The target is a carph-isopro domain-containing protein from Neoroseomonas, possibly just one domain of it: MLDDIHISWIPLGMVLRELVSALGGQRVVAERLGVGVTAVSNWVVRDRVPAQHRLTLWQMALDAGLDWTPPGAEALRDKLRGASEAPEAA

The starting antibody Fv, numbered sequentially along each chain: VH: QVQLVQSGAELKKPGASVKLSCKASGYTFTSYAISWVKQATGQGLEWIGEIDPRRGAAYYNEKFKGRATLTADKSTSTAYMELRSLRSEDSAVYFCARETDNFVLAIWGTGTTVTVSS VL: DIQMTQSPSSLSASVGDRVTITCKASDHIDGFLAWYQQKPGQAPRLLISGASTLQTGVPSRFSGSGTGKDYTLTISSLQPEDFATYYCQQYSSLPYTFGGGTKVEIK

This is the structural model for those sequences.
Amino acid sequence: MLDDIHISWIPLGMVLRELVSALGGQRVVAERLGVGVTAVSNWVVRDRVPAQHRLTLWQMALDAGLDWTPPGAEALRDKLRGASEAPEAA
Amino acid sequence: QVQLVQSGAELKKPGASVKLSCKASGYTFTSYAISWVKQATGQGLEWIGEIDPRRGAAYYNEKFKGRATLTADKSTSTAYMELRSLRSEDSAVYFCARETDNFVLAIWGTGTTVTVSS
Amino acid sequence: DIQMTQSPSSLSASVGDRVTITCKASDHIDGFLAWYQQKPGQAPRLLISGASTLQTGVPSRFSGSGTGKDYTLTISSLQPEDFATYYCQQYSSLPYTFGGGTKVEIK
């Protein structure tokens, strides 16, 4: 039952390219993080963010109502969801 | 303890191929990319490329694109670099190095010497 | 590609001297800079990441500074074990690129 219905209802995690686009593009994100646009471009291509910028970028995503979770933060995300809302799709 | 154990020295003729291995231990293999770095005798360091074991994606220095192939085997926690159409200029020590979460090369293997001679 | 120009290419200094090595990037790398030490027959050893962050186990006489394109490694009081070749490396964008190296010889 869940397998048949939920594919289109369970959000897939967004990739960094989608997040950066939704936040206003590479230049906007670069400016807000205090890094070069080329650095952000290379992160987008590799779908990876250096650890020192992960929390700030995650806060930007949350402030924008976007469902991006940094790699390796899934356990923390799940704990926060368990504390404030029940995960339906997990 | 994080370790990168590299394969042994290679002696090759021009035109041959070589496949070097880099076995990782002491950490979650898919969490960090592995870079490959060339150092010819008495020369500086040159980045060849990286392999992201999570995605199976490799990114190359254009200088080596077309001749180098980077792969990773998740089941054995081993990264590989194959270099084709070897020339004498390819004689070097080849290092593998694991990136940190901030992309810096913190953990290095001891290197594999490749000698290409007639 | 971002070119890394490192100077000097070599230097001789006495034990106790202050040694300064510089590295200039051809484009902004904004602190995504590492310094490595390499002794003959060994792999490079990471000393500093993020331009100024000292790696665990690296003596406090090593320090790094710089922003934008211009970076400096300083050894405040050179010791005999510091004779080595030093490399800067940018990791802001692919391909990663290294400086040409600075060979430090103890006089």

All structures and binding changes here are computed predictions, not observations.

## Light S93R

Light Ser93, in CDR-L3, just grazes the target's Thr38 and Asn42. Does S93R leave predicted binding better or worse?

Worse. The variant has no reliable pose, so its contacts are unknown. A long, positive side chain may fit poorly beside this target helix.

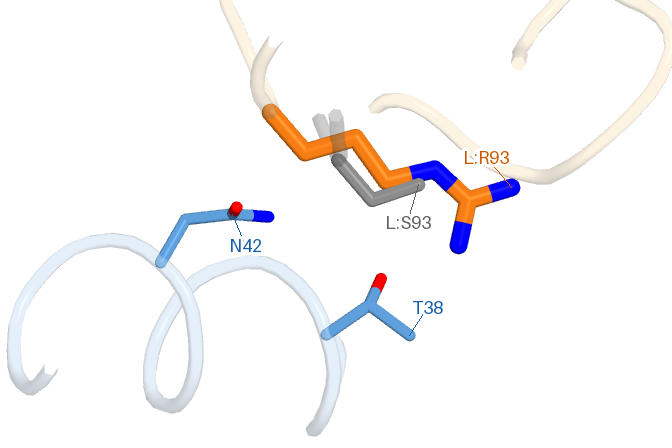
Light S93R near target Thr38 and Asn42, with the old side chain gray, the new one orange and target residues blue. Each close-up shows one of several predicted models, with close polar atoms joined by dashes; the text follows the consensus of the predictions, so the two can differ.

## Heavy N102T

Heavy Asn102, in CDR-H3, rests against the target's Ala51 and Gln52 and hydrogen-bonds to their backbone. Is N102T an improvement?

No, predicted binding is about equal, and Asn102 stays. Threonine keeps only the packing on Gln52. Elsewhere, heavy Glu99 loses its salt bridge to target Arg46, while light Asp30 gains contact with target Val35. Asparagine's hydrogen bonds seem dispensable when the replacement is small and neutral.

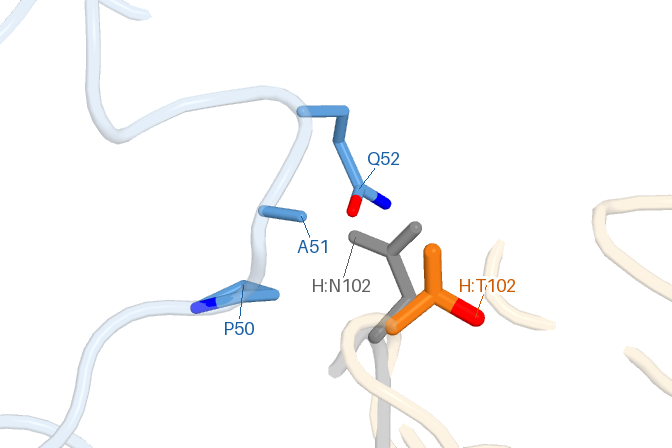
Heavy N102T with target Pro50, Ala51 and Gln52.

## Heavy Y59I

Heavy Tyr59, in CDR-H2, lies against the target's Val45 and Arg46 and hydrogen-bonds to the Val45 backbone. Should Y59I leave binding intact?

No, it is predicted to be far worse, and no dependable pose emerges. Isoleucine has neither the flat ring nor the hydroxyl, which suggests that hydrophobicity alone is insufficient here.

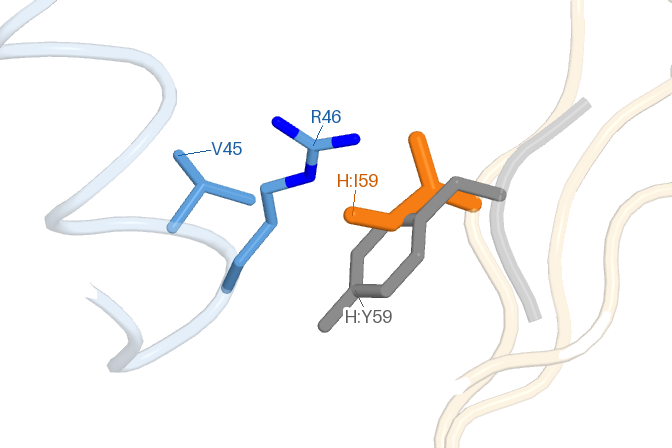
Heavy Y59I with target Val45 and Arg46.

## Heavy E99Y

Heavy Glu99, in CDR-H3, forms salt bridges with the target's Arg46 and Arg48. Is binding better or worse with E99Y?

Far worse, the model predicts, and it cannot place the variant with confidence. Tyrosine probably deprives the arginines of a negative partner while crowding them with its ring.

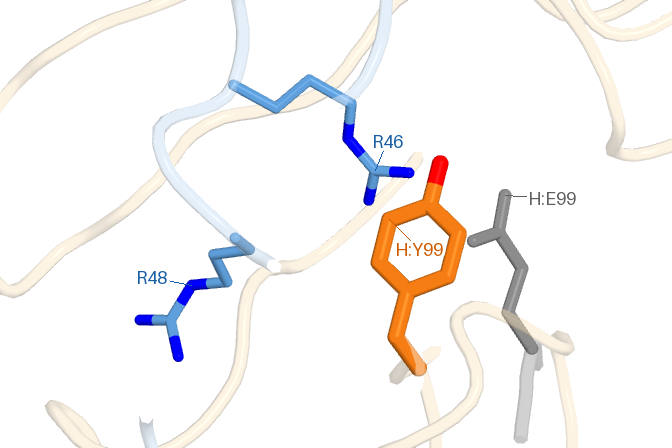
Heavy E99Y with target Arg46 and Arg48.

## Heavy D101S

Heavy Asp101, in CDR-H3, contacts the target's Ala51 and Arg54, making a backbone-to-backbone hydrogen bond with the first and a salt bridge with the second. Does D101S improve binding?

Yes, predicted binding improves, and this becomes the best design so far. Serine keeps only the backbone bond, while light Asp30 gains contact with target Val35. The salt bridge may have been worth little, since a charged group must shed water to form one, and a smaller residue may let the loop settle better.

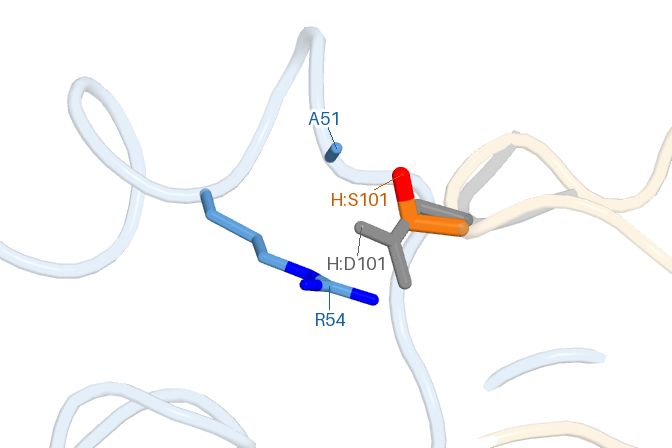
Heavy D101S with target Ala51 and Arg54.

## Heavy F103G

Heavy Phe103, in CDR-H3, nestles against the target's Arg46, Arg48, Val49 and Pro50. Would F103G preserve binding or change it?

Change it, much for the worse in the prediction, with no trustworthy pose. Removing the ring probably leaves a gap against this stretch of the target, and glycine may also loosen the loop.

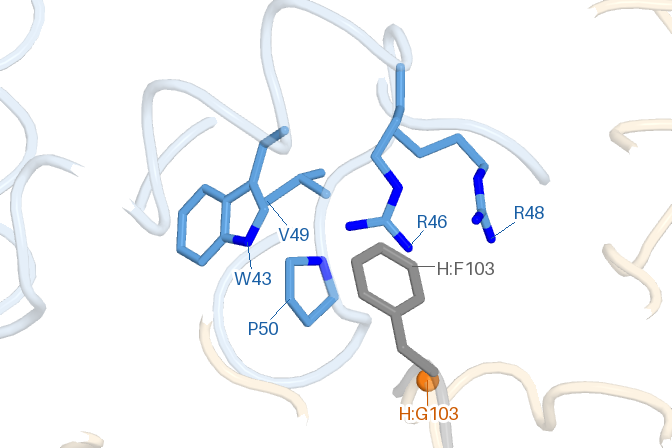
Heavy F103G laid onto the earlier design's pose, with target Trp43, Arg46, Arg48, Val49 and Pro50.

## Heavy F103R

F103R replaces the same ring, which touches target Arg46 and Arg48 through Pro50, with a long, charged side chain. Does binding come out better or worse?

Far worse by prediction, again without a reliable pose. Arginine would put positive charge beside two target arginines. Taken with glycine, this suggests the site needs nonpolar bulk rather than size alone.

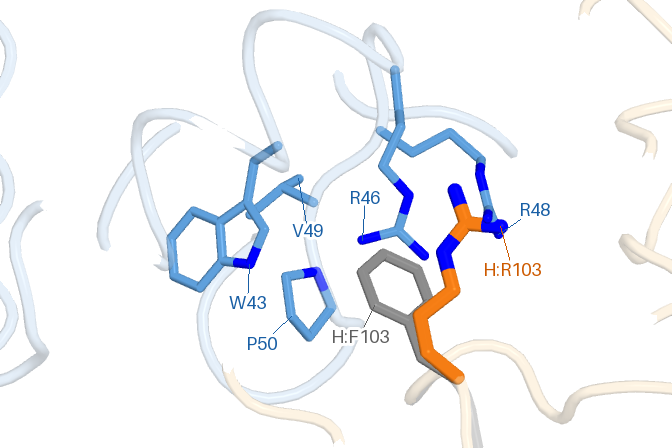
Heavy F103R laid onto the earlier design's pose, with target Trp43, Arg46, Arg48, Val49 and Pro50.

## Light L94Y

Light Leu94, in CDR-L3, sits against the target's Asn42 and Arg46, and its backbone hydrogen-bonds to Asn42. Is L94Y an improvement?

No, it is a large predicted regression, and the pose is uncertain. The longer, rigid tyrosine may not fit where leucine does, pushing the backbone away from Asn42.

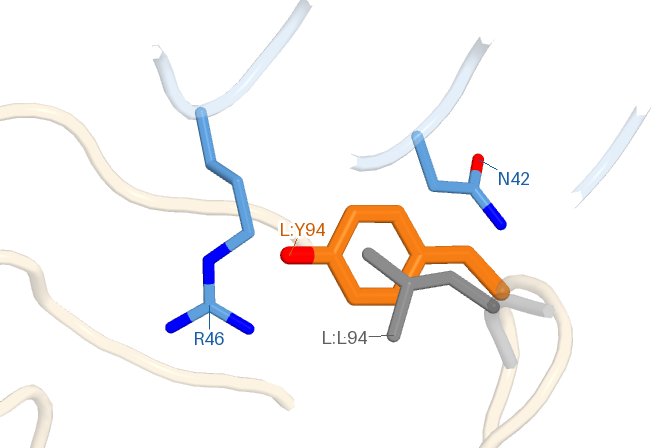
Light L94Y with target Asn42 and Arg46.

## Light S93W

In the best design so far, light Ser93 rests on the target's Thr38. Should S93W leave binding as it is?

No, computed binding is far worse. Tryptophan still touches Thr38, but neighboring light Leu94 loses its backbone hydrogen bond to target Asn42. The bulk probably displaces the loop.

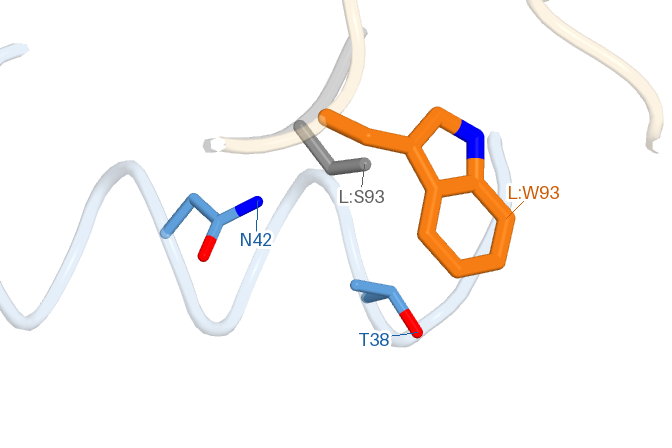
Light S93W with target Thr38 and Asn42.

## Heavy N102W

Heavy Asn102 now packs against the target's Ala51 and hydrogen-bonds to the backbone of Ala51 and Gln52. With N102W, does the antibody hold the target more tightly or less?

Far less tightly in the model, which finds no convincing pose. Since threonine is tolerated, the likely trouble is tryptophan's size more than any lost hydrogen bonds.

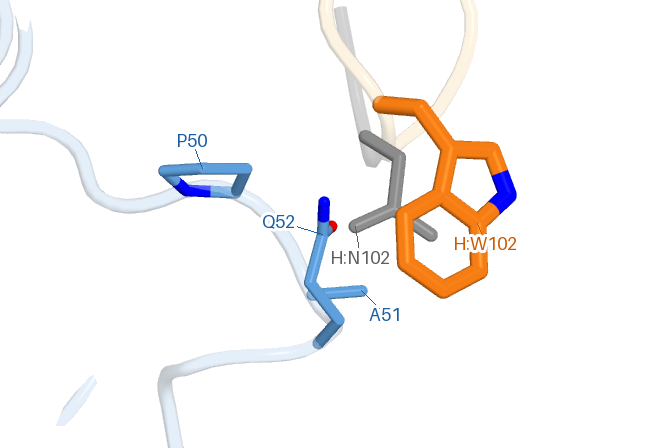
Heavy N102W with target Pro50, Ala51 and Gln52.

## Heavy R54D

Heavy Arg54, in CDR-H2, currently forms a salt bridge with the target's Asp47 and a hydrogen bond to its backbone. Does R54D improve binding?

No, predicted binding declines. The new aspartate makes no lasting target contact, heavy Tyr59 loses its bond to target Val45, and light Ser93 leaves target Thr38. Repulsion from Asp47 may shift the binder.

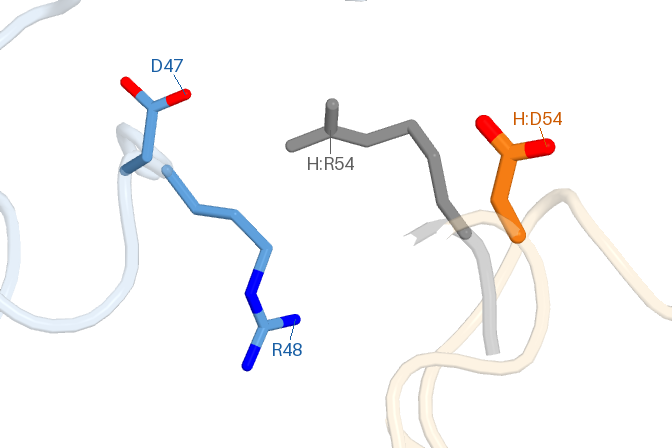
Heavy R54D with target Asp47 and Arg48.

## Heavy N102D

N102D keeps the shape of heavy Asn102, which bonds to the backbone of target Ala51 and Gln52, but adds a negative charge. Should binding stay intact?

No, it is predicted to weaken. Aspartate retains the local contacts, yet heavy Arg54 loses both its links to target Asp47. The contacts do not explain that distant effect, though charge may be unwelcome at position 102.

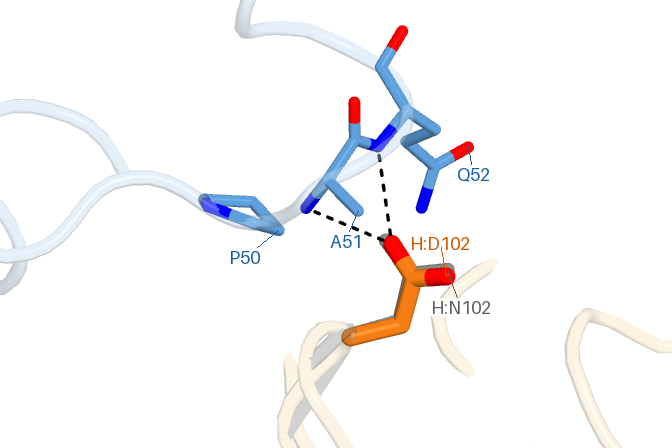
Heavy N102D with target Pro50, Ala51 and Gln52.

## Light D30T

Light Asp30, in CDR-L1, touches the target's Val35 and hydrogen-bonds to the Gly36 backbone. Is binding better or worse with D30T?

Better, by prediction, and light Thr30 joins heavy Ser101 in the best design so far. Threonine keeps the Val35 contact without the hydrogen bond. Heavy Asn102 gains packing on target Gln52, while heavy Arg54 loses its salt bridge to target Asp47. A neutral side chain with a methyl group plausibly suits the nonpolar valine better.

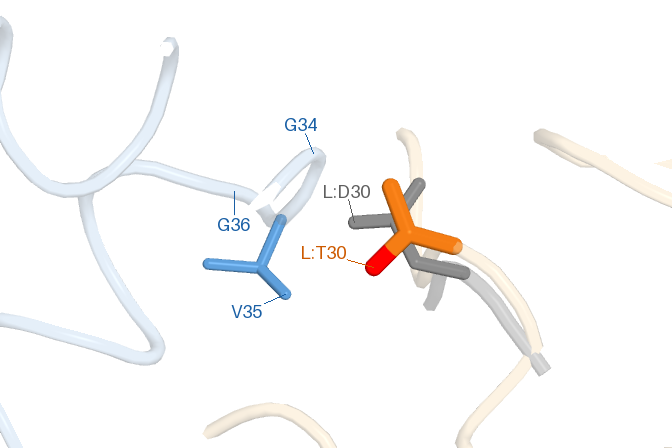
Light D30T with target Gly34, Val35 and Gly36.

## Light S92Q

Light Ser92, in CDR-L3, only brushes the target's Ala39 and Asn42. Is S92Q an improvement?

Yes, computed binding improves, and the substitution is carried forward. Glutamine hydrogen-bonds to target Thr38 and packs against Ala39, and light Thr30 gains a bond to the target's Gly36 backbone. The extra length seems to bring a polar group within reach of the helix.

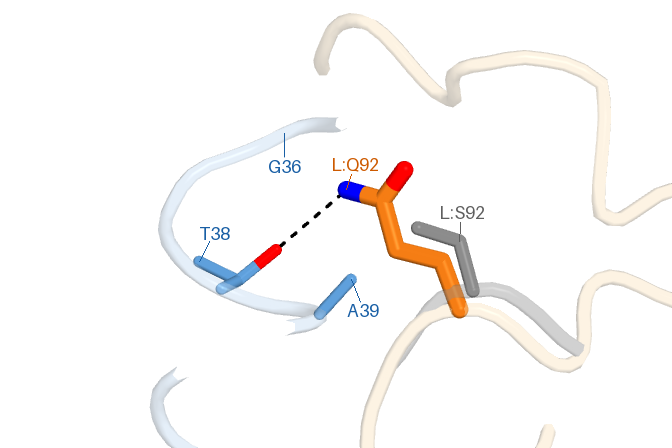
Light S92Q with target Gly36, Thr38 and Ala39.

## Light T30D

Light Thr30 now both touches the target's Val35 and bonds to the Gly36 backbone. With light Gln92 in place, does reverting through T30D change binding?

Yes, for the worse in the prediction. Aspartate keeps the Gly36 bond but loses Val35, and light Gln92 loses its bond to target Thr38, although heavy Asn102 regains packing on target Ala51. Again, threonine appears the better match for this loop.

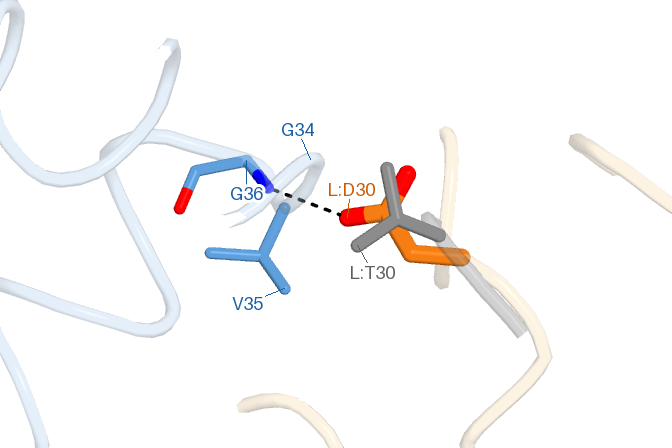
Light T30D with target Gly34, Val35 and Gly36.

## Light S93R in a new setting

With Thr30 and Gln92 in the light chain, Ser93 makes only faint contact with the target's Thr38 and Asn42. Does S93R leave this design better or worse?

Far worse, as modelled. Arginine packs on Thr38 and heavy Glu99 regains its salt bridge to target Arg46, but light Leu94 loses its backbone bond to Asn42. Tryptophan breaks the same bond, suggesting that position 93 must stay small for the loop to sit properly.

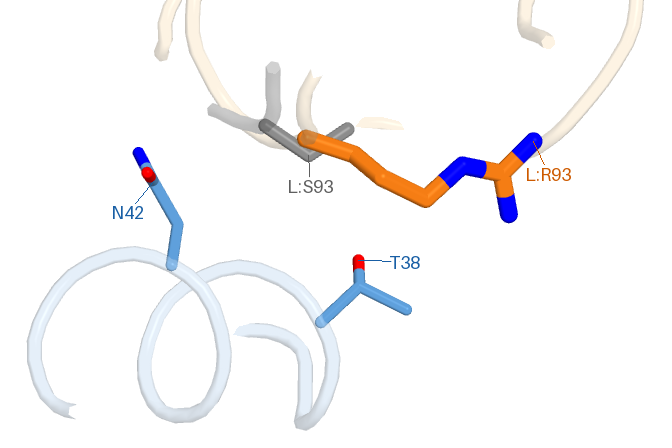
Light S93R with target Thr38 and Asn42.

## Light Q92D

Light Gln92 hydrogen-bonds to the target's Thr38 and lies against Ala39. Does Q92D improve binding?

No, it is a predicted regression. Aspartate only skims target Ala39 and Asn42, light Thr30 loses its bond to target Gly36, and light Phe32 loses contact with target Trp43. Like serine, aspartate is probably too short to reach Thr38.

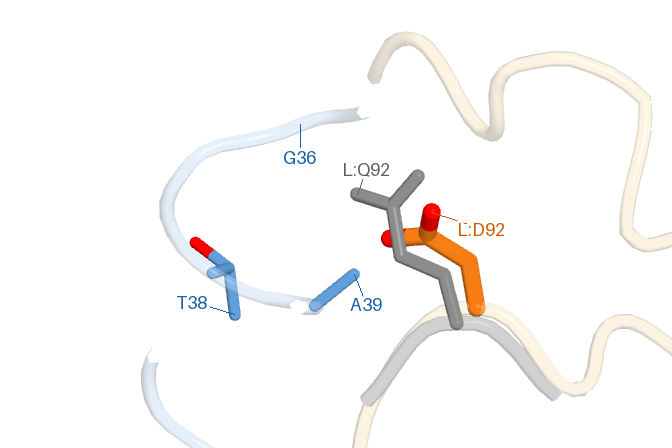
Light Q92D with target Gly36, Thr38 and Ala39.

## What does this target want from a binder?

The best design overall combines heavy D101S with light D30T and S92Q. It is predicted to bind far better than the start, with moderate confidence in the modelled interface.

Its sequence is: VH: QVQLVQSGAELKKPGASVKLSCKASGYTFTSYAISWVKQATGQGLEWIGEIDPRRGAAYYNEKFKGRATLTADKSTSTAYMELRSLRSEDSAVYFCARETSNFVLAIWGTGTTVTVSS VL: DIQMTQSPSSLSASVGDRVTITCKASDHITGFLAWYQQKPGQAPRLLISGASTLQTGVPSRFSGSGTGKDYTLTISSLQPEDFATYYCQQYQSLPYTFGGGTKVEIK

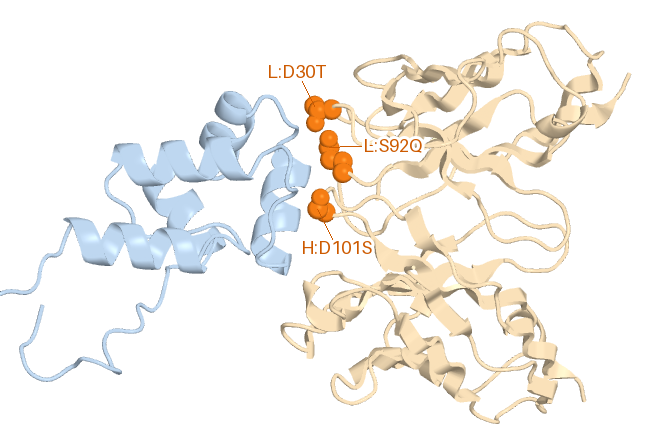
The whole final complex, with the target pale blue, the binder pale orange and side chains that differ from the start as orange spheres.

The predictions favor surrounding the target's Arg46 and Arg48 with acidic and aromatic side chains. Heavy Glu50 pairs with both arginines and heavy Glu99 with Arg48, while heavy Phe103 and Tyr59 supply rings to pack against. Light Leu94 touches Arg46 and holds target Asn42 through its backbone. Heavy Arg55 and light Tyr96 also hydrogen-bond to Arg46, and light Phe32 covers target Val35 and Trp43, though these three and Glu50 are untested by substitution.

Around that core, the predictions favor neutral polar residues: serine at heavy 101, asparagine or threonine at heavy 102, threonine at light 30, serine at light 93, and the longer glutamine at light 92. They disfavor losing the rings at heavy 59 and 103 or the acid at heavy 99, adding bulk at heavy 102 or light 93 and 94, and placing aspartate at heavy 54, 101 and 102 or light 30 and 92. Although the site is rich in arginine, negative charge appears most useful where it directly meets Arg46 and Arg48.